# Editing a minibinder against a Corynebacterium LpqN/LpqT lipoprotein

The target is an LpqN/LpqT family lipoprotein from Corynebacterium sp.

Target sequence: MTKINTLVGNLFNSGVASSPLYLRSTVTPGIFWEFPDGWTHMDDEKLPPENMVSANLAETAGGQTSVAITSAWALKGSVSPAELLTGWKDTLPPAARSISSQHEGPTHLSNGARLWSKNTYSVEGLHLVGASWFDILIPSQNDLPADGVLVQRVFNSPVDGPEPQITDLPDEVVRVLCSRPGGQ

Starting binder: MRKEEREEFLEQMRKYFRVLLPFLGGDEDVDASLYIFVITLIMSFDFDEEDSDELFKRLVEIWREIAK

Modelled complex:
Amino acid sequence: MTKINTLVGNLFNSGVASSPLYLRSTVTPGIFWEFPDGWTHMDDEKLPPENMVSANLAETAGGQTSVAITSAWALKGSVSPAELLTGWKDTLPPAARSISSQHEGPTHLSNGARLWSKNTYSVEGLHLVGASWFDILIPSQNDLPADGVLVQRVFNSPVDGPEPQITDLPDEVVRVLCSRPGGQ
Amino acid sequence: MRKEEREEFLEQMRKYFRVLLPFLGGDEDVDASLYIFVITLIMSFDFDEEDSDELFKRLVEIWREIAK
Repeated sequence: MTKINTLVGNLFNSGVASSPLYLRSTVTPGIFWEFPDGWTHMDDEKLPPENMVSANLAETAGGQTSVAITSAWALKGSVSPAELLTGWKDTLPPAARSISSQHEGPTHLSNGARLWSKNTYSVEGLHLVGASWFDILIPSQNDLPADGVLVQRVFNSPVDGPEPQITDLPDEVVRVLCSRPGGQ
Repeated sequence: MRKEEREEFLEQMRKYFRVLLPFLGGDEDVDASLYIFVITLIMSFDFDEEDSDELFKRLVEIWREIAK
């Protein structure tokens, strides 16, 4: 096993290859999230192409920044979404102390499965709330370069800051993601 | 994560922090906004615990160097 404690590593051990996807200007940030007022998208020019993420920021009343980031990987192999997510557990950042934790899943979606977690925690004198969603989704079309996609959405915010919600990704979006070459 | 990949990632983040400084704030020390951004960024790349711990320490060091 090349990586024991990562989701991508667990997928590889299950026979599913993964490649990071570029989420730059080819999809809008609104496709992944429902943001409250005051959220702004970081310009693609401010992210290195190799990061392959879509990031949004919001300033809180206290002058801190809430952050939401989306990342994705193209998947090749026998992609069984709920089975691939079973047993996965997201981890808190280093030196974090958990205050409360919720988790749910894998939950069946119409086009895949979702694993969700939400944590309230302290780190470096900060009191934060964060949530992560891991979706493994299958396109309705089977002649695409990828057999499925892993989409991770994560936010962290001060506990009194804004909390965005995710969207459910429709088949059209999943097909677009599965049509892209990995790492592009 | 291979050591070469880690160093390349960190160098890209160094370039980023130079550009992001006026948007994320900054003073003599790393501020809350940078911690929240760094935490969220590390979580978005599916790093294992060892890589995450190392990357967090290194990114905080990079930010402190740039903010001087």

Every structure and binding outcome here is a computed prediction, and none has been measured.

## Design 1: L41I + M43F

Per the model, L41I + M43F probably impairs recognition of the target severely. In the starting binder, these second-helix residues both make contact: L41 rests on target I69, while M43 lies against target V154 and hydrogen bonds through its backbone to target Q152. The variant has no reliable pose. A rigid ring may fit poorly where flexible methionine sat, but the edits cannot be separated. The starting binder remains the running best.

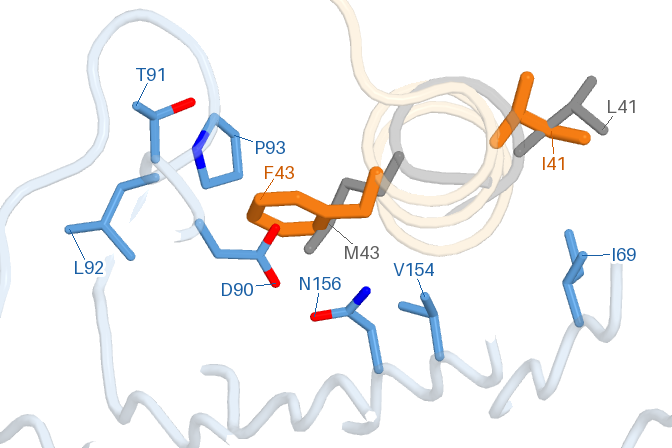
M43F and L41I near target I69, V154 and N156, with old side chains gray, new ones orange and target residues blue. In every panel, a dashed line is a polar contact in that particular model; a bond that most other predictions lack is treated as absent in the text.

## Design 2: A32I + S44I

The predicted verdict on A32I + S44I is greatly reduced binding. Binder I32 touches target Q64 and L126, as alanine did. Binder I44 adds contacts with target Q152 and V154, but its backbone hydrogen bond moves from target S71 to Q152, and binder M43 loses its own bond to Q152. The extra bulk may push this end of the helix out of position. Both edits are dropped.

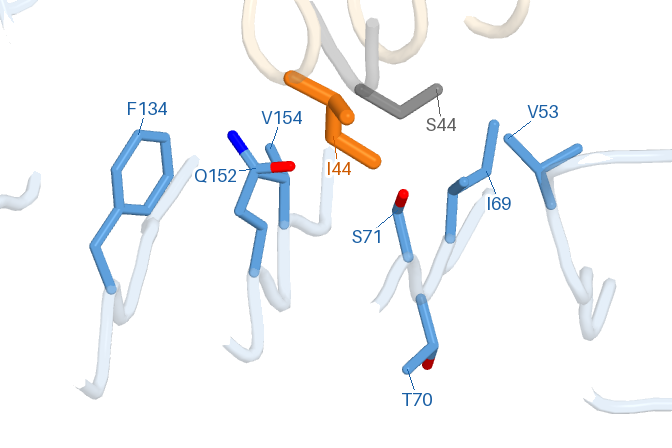
S44I among target I69, S71, Q152 and V154.

## Design 3: M43L + D46H

Following M43L + D46H, predicted binding is reduced. Binder L43 keeps the backbone bond to target Q152 but no longer reaches V154. In the following binder loop, D46 lay along target T6, L7 and V8, bonding to the backbone of the last two; histidine turns instead to target W73, F134 and Q152. Either change could be responsible, and neither is kept.

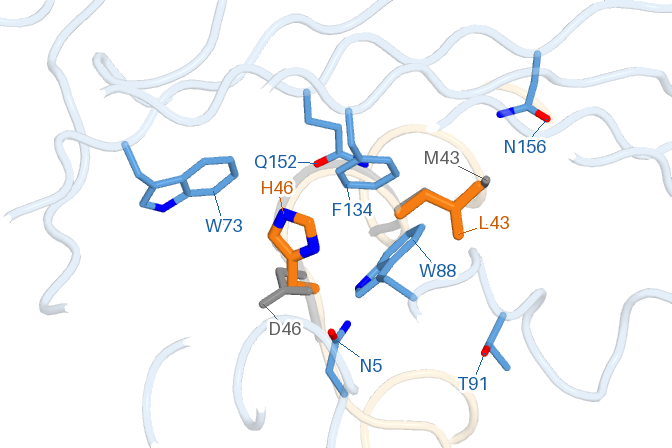
D46H and M43L with target W73, F134, Q152 and N156.

## Design 4: E28K

Against the target, the E28K form is predicted to perform better than the running best. Neither glutamate nor lysine at this binder loop position makes a steady contact, so contacts do not explain the gain. Reversing the charge might suit nearby acidic target residues or alter the loop's shape. E28K is carried forward.

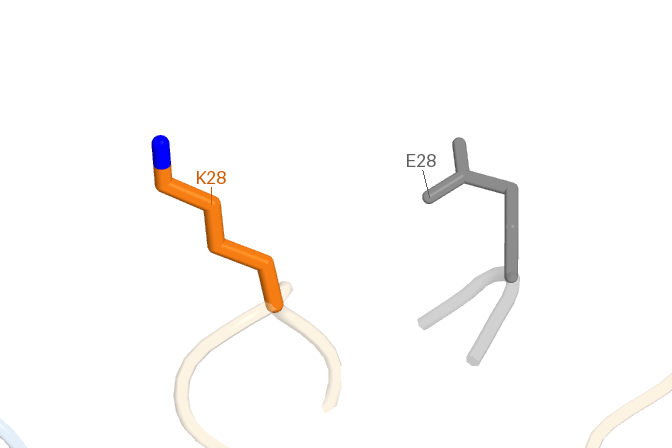
E28K, with the old binder overlaid on the new pose and no target residue near enough to draw.

## Design 5: D29Y + L41Y

If D29Y + L41Y is introduced, binding is expected to weaken sharply. Binder D29 only grazed target G62, G63 and Q64, whereas tyrosine lies against all three. Binder Y41 turns a slight touch on target I69 into packing on I69 and V53, plus a hydrogen bond to N51. These added contacts do not account for the loss, though two large rings may be hard to accommodate. Both are discarded.

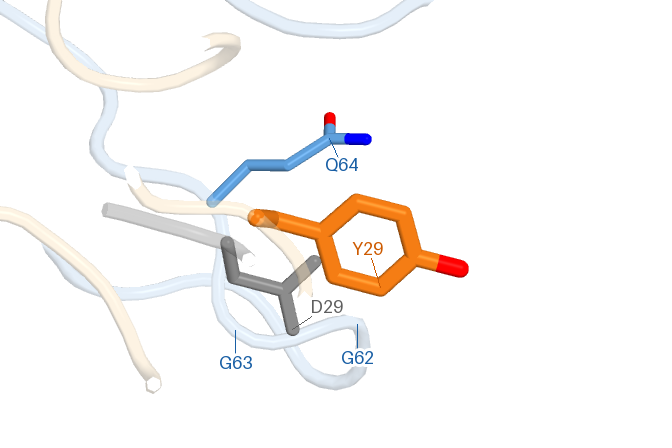
D29Y beside target G62, G63 and Q64.

## Design 6: D29E + L41I

Per the model, D29E + L41I probably leaves recognition intact. Binder E29 has no steady contact, while I41 settles against target M52 and I69. Isoleucine thus seems tolerable at 41, which suggests that M43F was the greater problem in Design 1, although the backgrounds differ. The running best is unchanged.

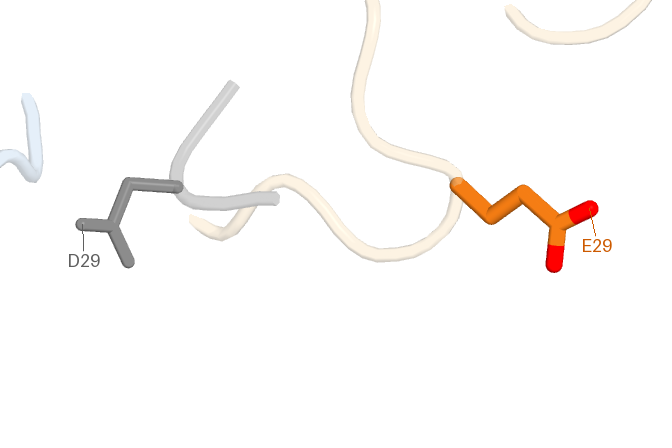
D29E, with the old binder superimposed on the new pose and no target residue within drawing range.

## Design 7: D27L + L41V

The computed verdict on D27L + L41V is improved binding. Binder loop residue D27 had no steady partner; leucine rests on target E59 and T65. Binder V41 sits against target I69, which leucine only brushed. Replacing a carboxylate near E59 may relieve repulsion while adding nonpolar contact, but valine could also contribute. Both edits join E28K in the running best.

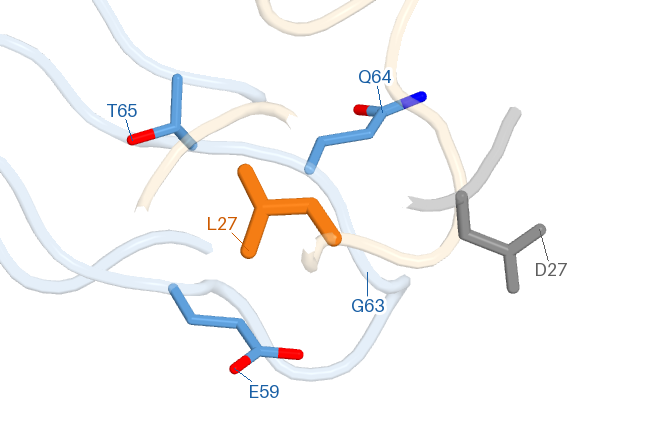
D27L near target E59 and T65, with the old binder overlaid on the new pose.

## Design 8: S33L

Following S33L, modelled binding is greatly reduced. Binder S33, in the second helix, hydrogen bonds to the backbone of target T65. Leucine touches target L57 and T65 but has no hydroxyl to make that bond, and the whole pose shifts. Because this edit stands alone, it is good evidence that the site prefers a small polar side chain. Serine stays.

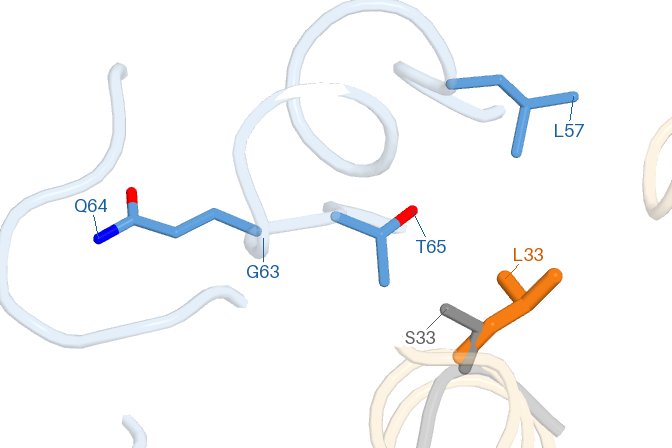
S33L with target L57, Q64 and T65.

## Design 9: M43Q + F47L

Against the target, the M43Q + F47L form is predicted to be on a par with the running best. Binder Q43 keeps methionine's contacts with target Q152 and V154, and its amide adds hydrogen bonds to N156 and the T91 backbone. Binder loop residue 47 loses a faint contact with target T6. The new bonds bring no net gain, perhaps because they replace bonds to water. Neither edit is adopted here.

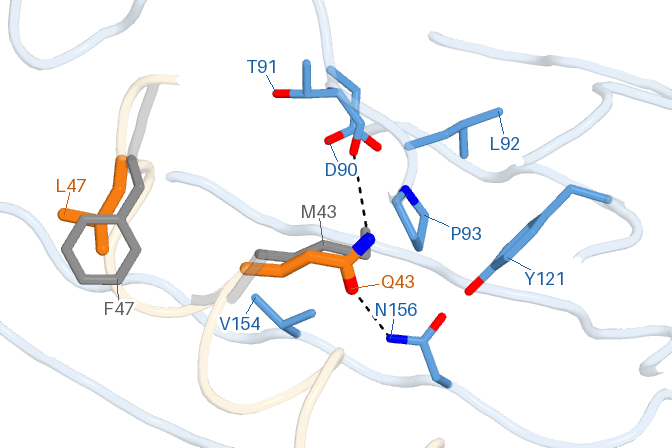
M43Q and F47L, shown with target T91, V154 and N156.

## Design 10: D46N

If D46N is introduced, binding is expected to stay about the same. Binder residue 46 leaves target T6, L7 and V8, instead touching W88 and hydrogen bonding to N5 and Q152. Aspartate's charge and original partners therefore appear replaceable, at least by a residue of similar size. D46 is retained.

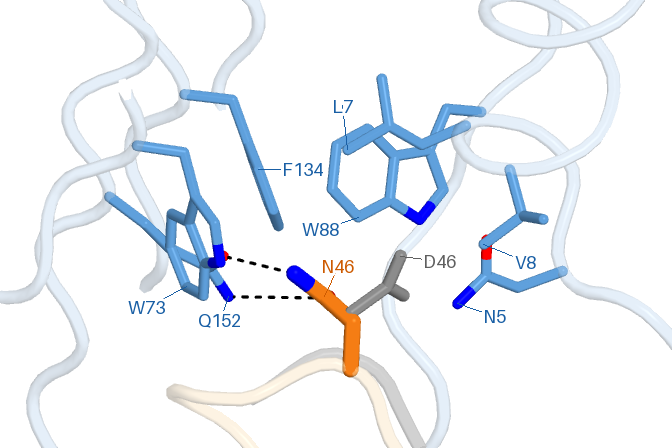
D46N among target N5, L7, V8, W88 and Q152.

## Design 11: F23L + T40D

Per the model, F23L + T40D probably impairs recognition severely. Binder F23, in the first helix, covers target L57 and A58. Binder T40, in the second, nestles against target V67, I69 and V154 and hydrogen bonds to N156. No trustworthy pose emerges for the variant. Burying a carboxylate among nonpolar residues is a plausible cause, though losing the aromatic ring may also matter. Both edits are rejected.

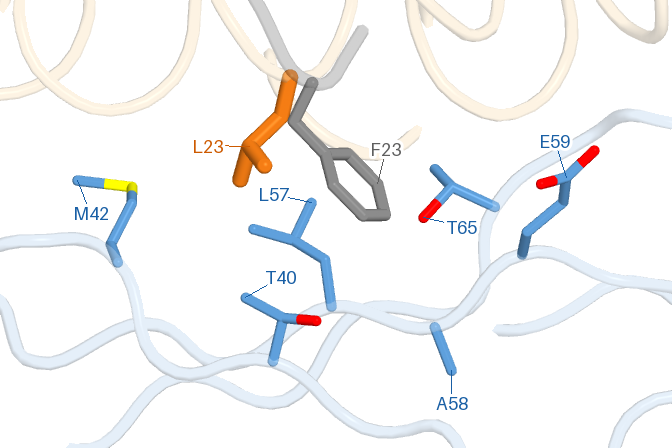
F23L near target T40, L57 and A58, with the variant placed on the earlier design's pose.

## Design 12: F37L + E61D

The predicted verdict on F37L + E61D is unchanged binding. Binder residue 37 touches target V67 as either phenylalanine or leucine, suggesting that a nonpolar side chain suffices without a ring. Binder residue 61, in the third helix, has no steady contact in either form. The running best stands.

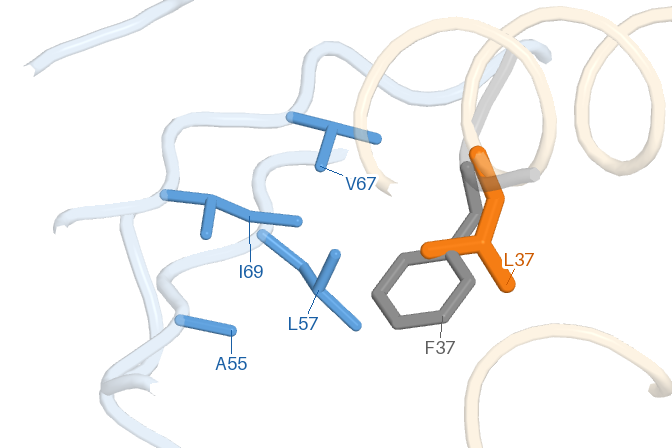
F37L with target L57, V67 and I69.

## Design 13: I36Y + D46A

Following I36Y + D46A, predicted binding is greatly reduced. Binder I36 fits among target V67, L128, N156 and P158, while D46 lies along target T6 to V8. The variant cannot be placed with confidence. Since D46N gave up those loop contacts without penalty, crowding by tyrosine is the likelier cause, though alanine is not tested alone. Neither edit is kept.

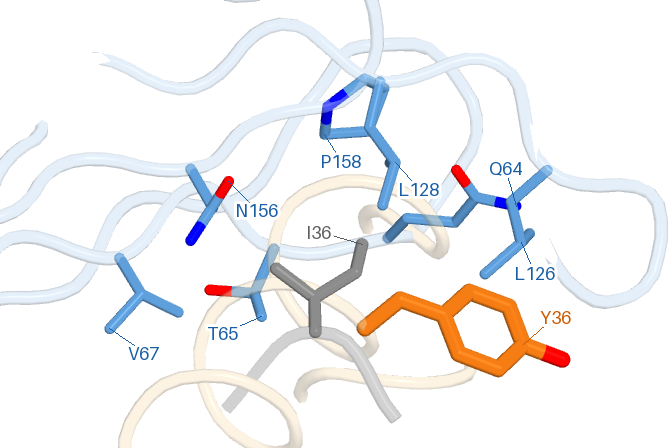
I36Y among target V67, L128, N156 and P158, with the variant overlaid on the earlier design's pose.

## Design 14: M43Q + V60F

Against the target, the M43Q + V60F form is predicted to outperform the running best. Binder Q43 keeps the contact with target V154 and bonds to N156, while the backbone bond to Q152 disappears. Binder residue 60, in the third helix, has no steady target contact before or after. Phenylalanine might improve the binder's internal packing, but M43Q gave no gain alongside F47L, and neither edit is isolated. Both are carried forward.

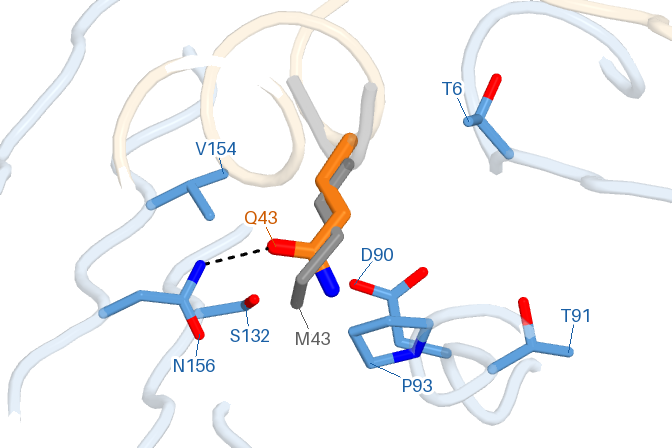
M43Q near target P93, V154 and N156.

## Design 15: L27H + D46Q

If L27H + D46Q is introduced, binding is expected to weaken greatly. Binder H27 keeps leucine's contact with target E59 and adds a hydrogen bond to T65. Binder D46, by now only skimming target T6, becomes a glutamine that reaches V8, W73 and Q152. Meanwhile, binder L20 loses target L57 and binder F23 loses target A58. Disturbed first-helix packing may outweigh the new bonds. Both edits are dropped.

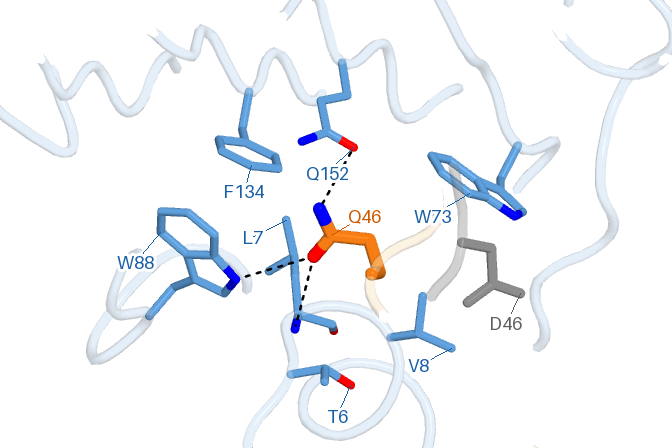
D46Q with target T6, V8, W73 and Q152, the old binder superimposed on the new pose.

## Design 16: L24Y + D29N

Per the model, L24Y + D29N probably impairs recognition severely. First-helix residue 24 only brushes the target around L57 and T65 in either form. In the running best, binder D29 hydrogen bonds to target Q64 and, backbone to backbone, to G63. Asparagine loses both bonds, and binder K28 loses its backbone bond to G63. Release of this loop may explain the loss, though either edit could trigger it. Neither is kept.

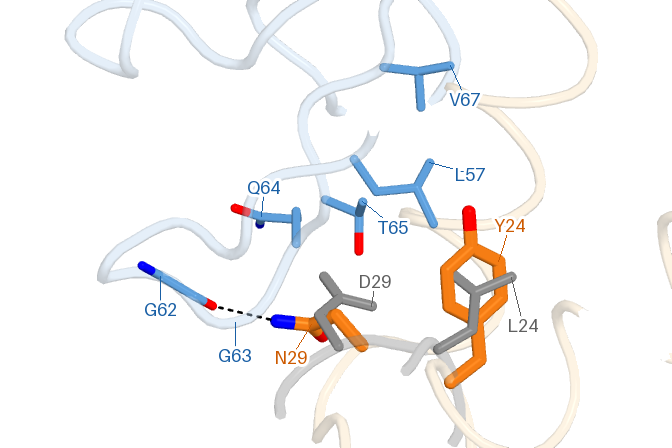
D29N and L24Y beside target L57, G63, Q64 and T65.

## The resulting binder

The best overall is Design 14, which carries D27L + E28K + L41V + M43Q + V60F. It has a confidently modelled interface and is predicted to bind far better than the starting binder.

Final sequence: MRKEEREEFLEQMRKYFRVLLPFLGGLKDVDASLYIFVITVIQSFDFDEEDSDELFKRLFEIWREIAK

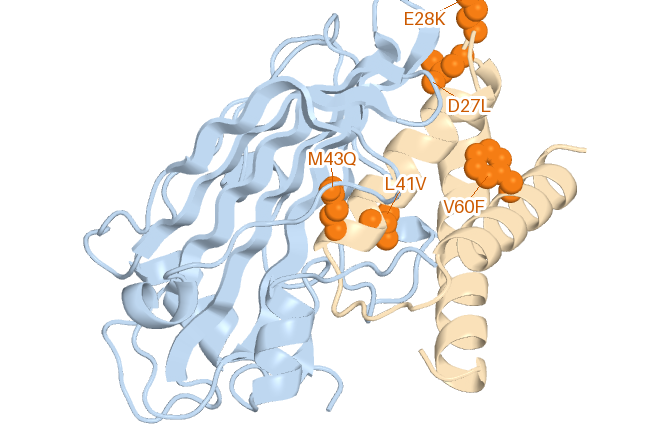
The final complex, with the target pale blue, the binder pale orange and side chains that differ from the start as orange spheres.

## What the predictions favor

The binder's second helix carries the core of the interface. The predictions favor small, polar S33 against the target T65 backbone, aliphatic I36 among target V67, L128 and P158, and uncharged T40 between target V67, I69, V154 and N156. Binder position 37 accepts phenylalanine or leucine, 41 a modest aliphatic residue, and 43 a long, unbranched one such as glutamine or methionine. Binder S44 bonds through its backbone to target S71.

In the first helix, binder Y16, V19, L20 and F23 supply aromatic and aliphatic cover for target M42, L47, V53 and L57. In the following loop, the favored combination is L27 against target E59, with K28 and D29 holding target G63 and Q64. Binder F60 accompanies a predicted gain without a steady target contact.

The clearest thing to avoid is a larger nonpolar residue at binder position 33. Paired edits also warn, less directly, against aromatic rings at binder 36, 41 and 43, bulk at 44, charge at 40, and changes that loosen the loop from target G63. Added contacts alone do not ensure better predicted binding, so the predictions favor side chains that fit without displacing their neighbors.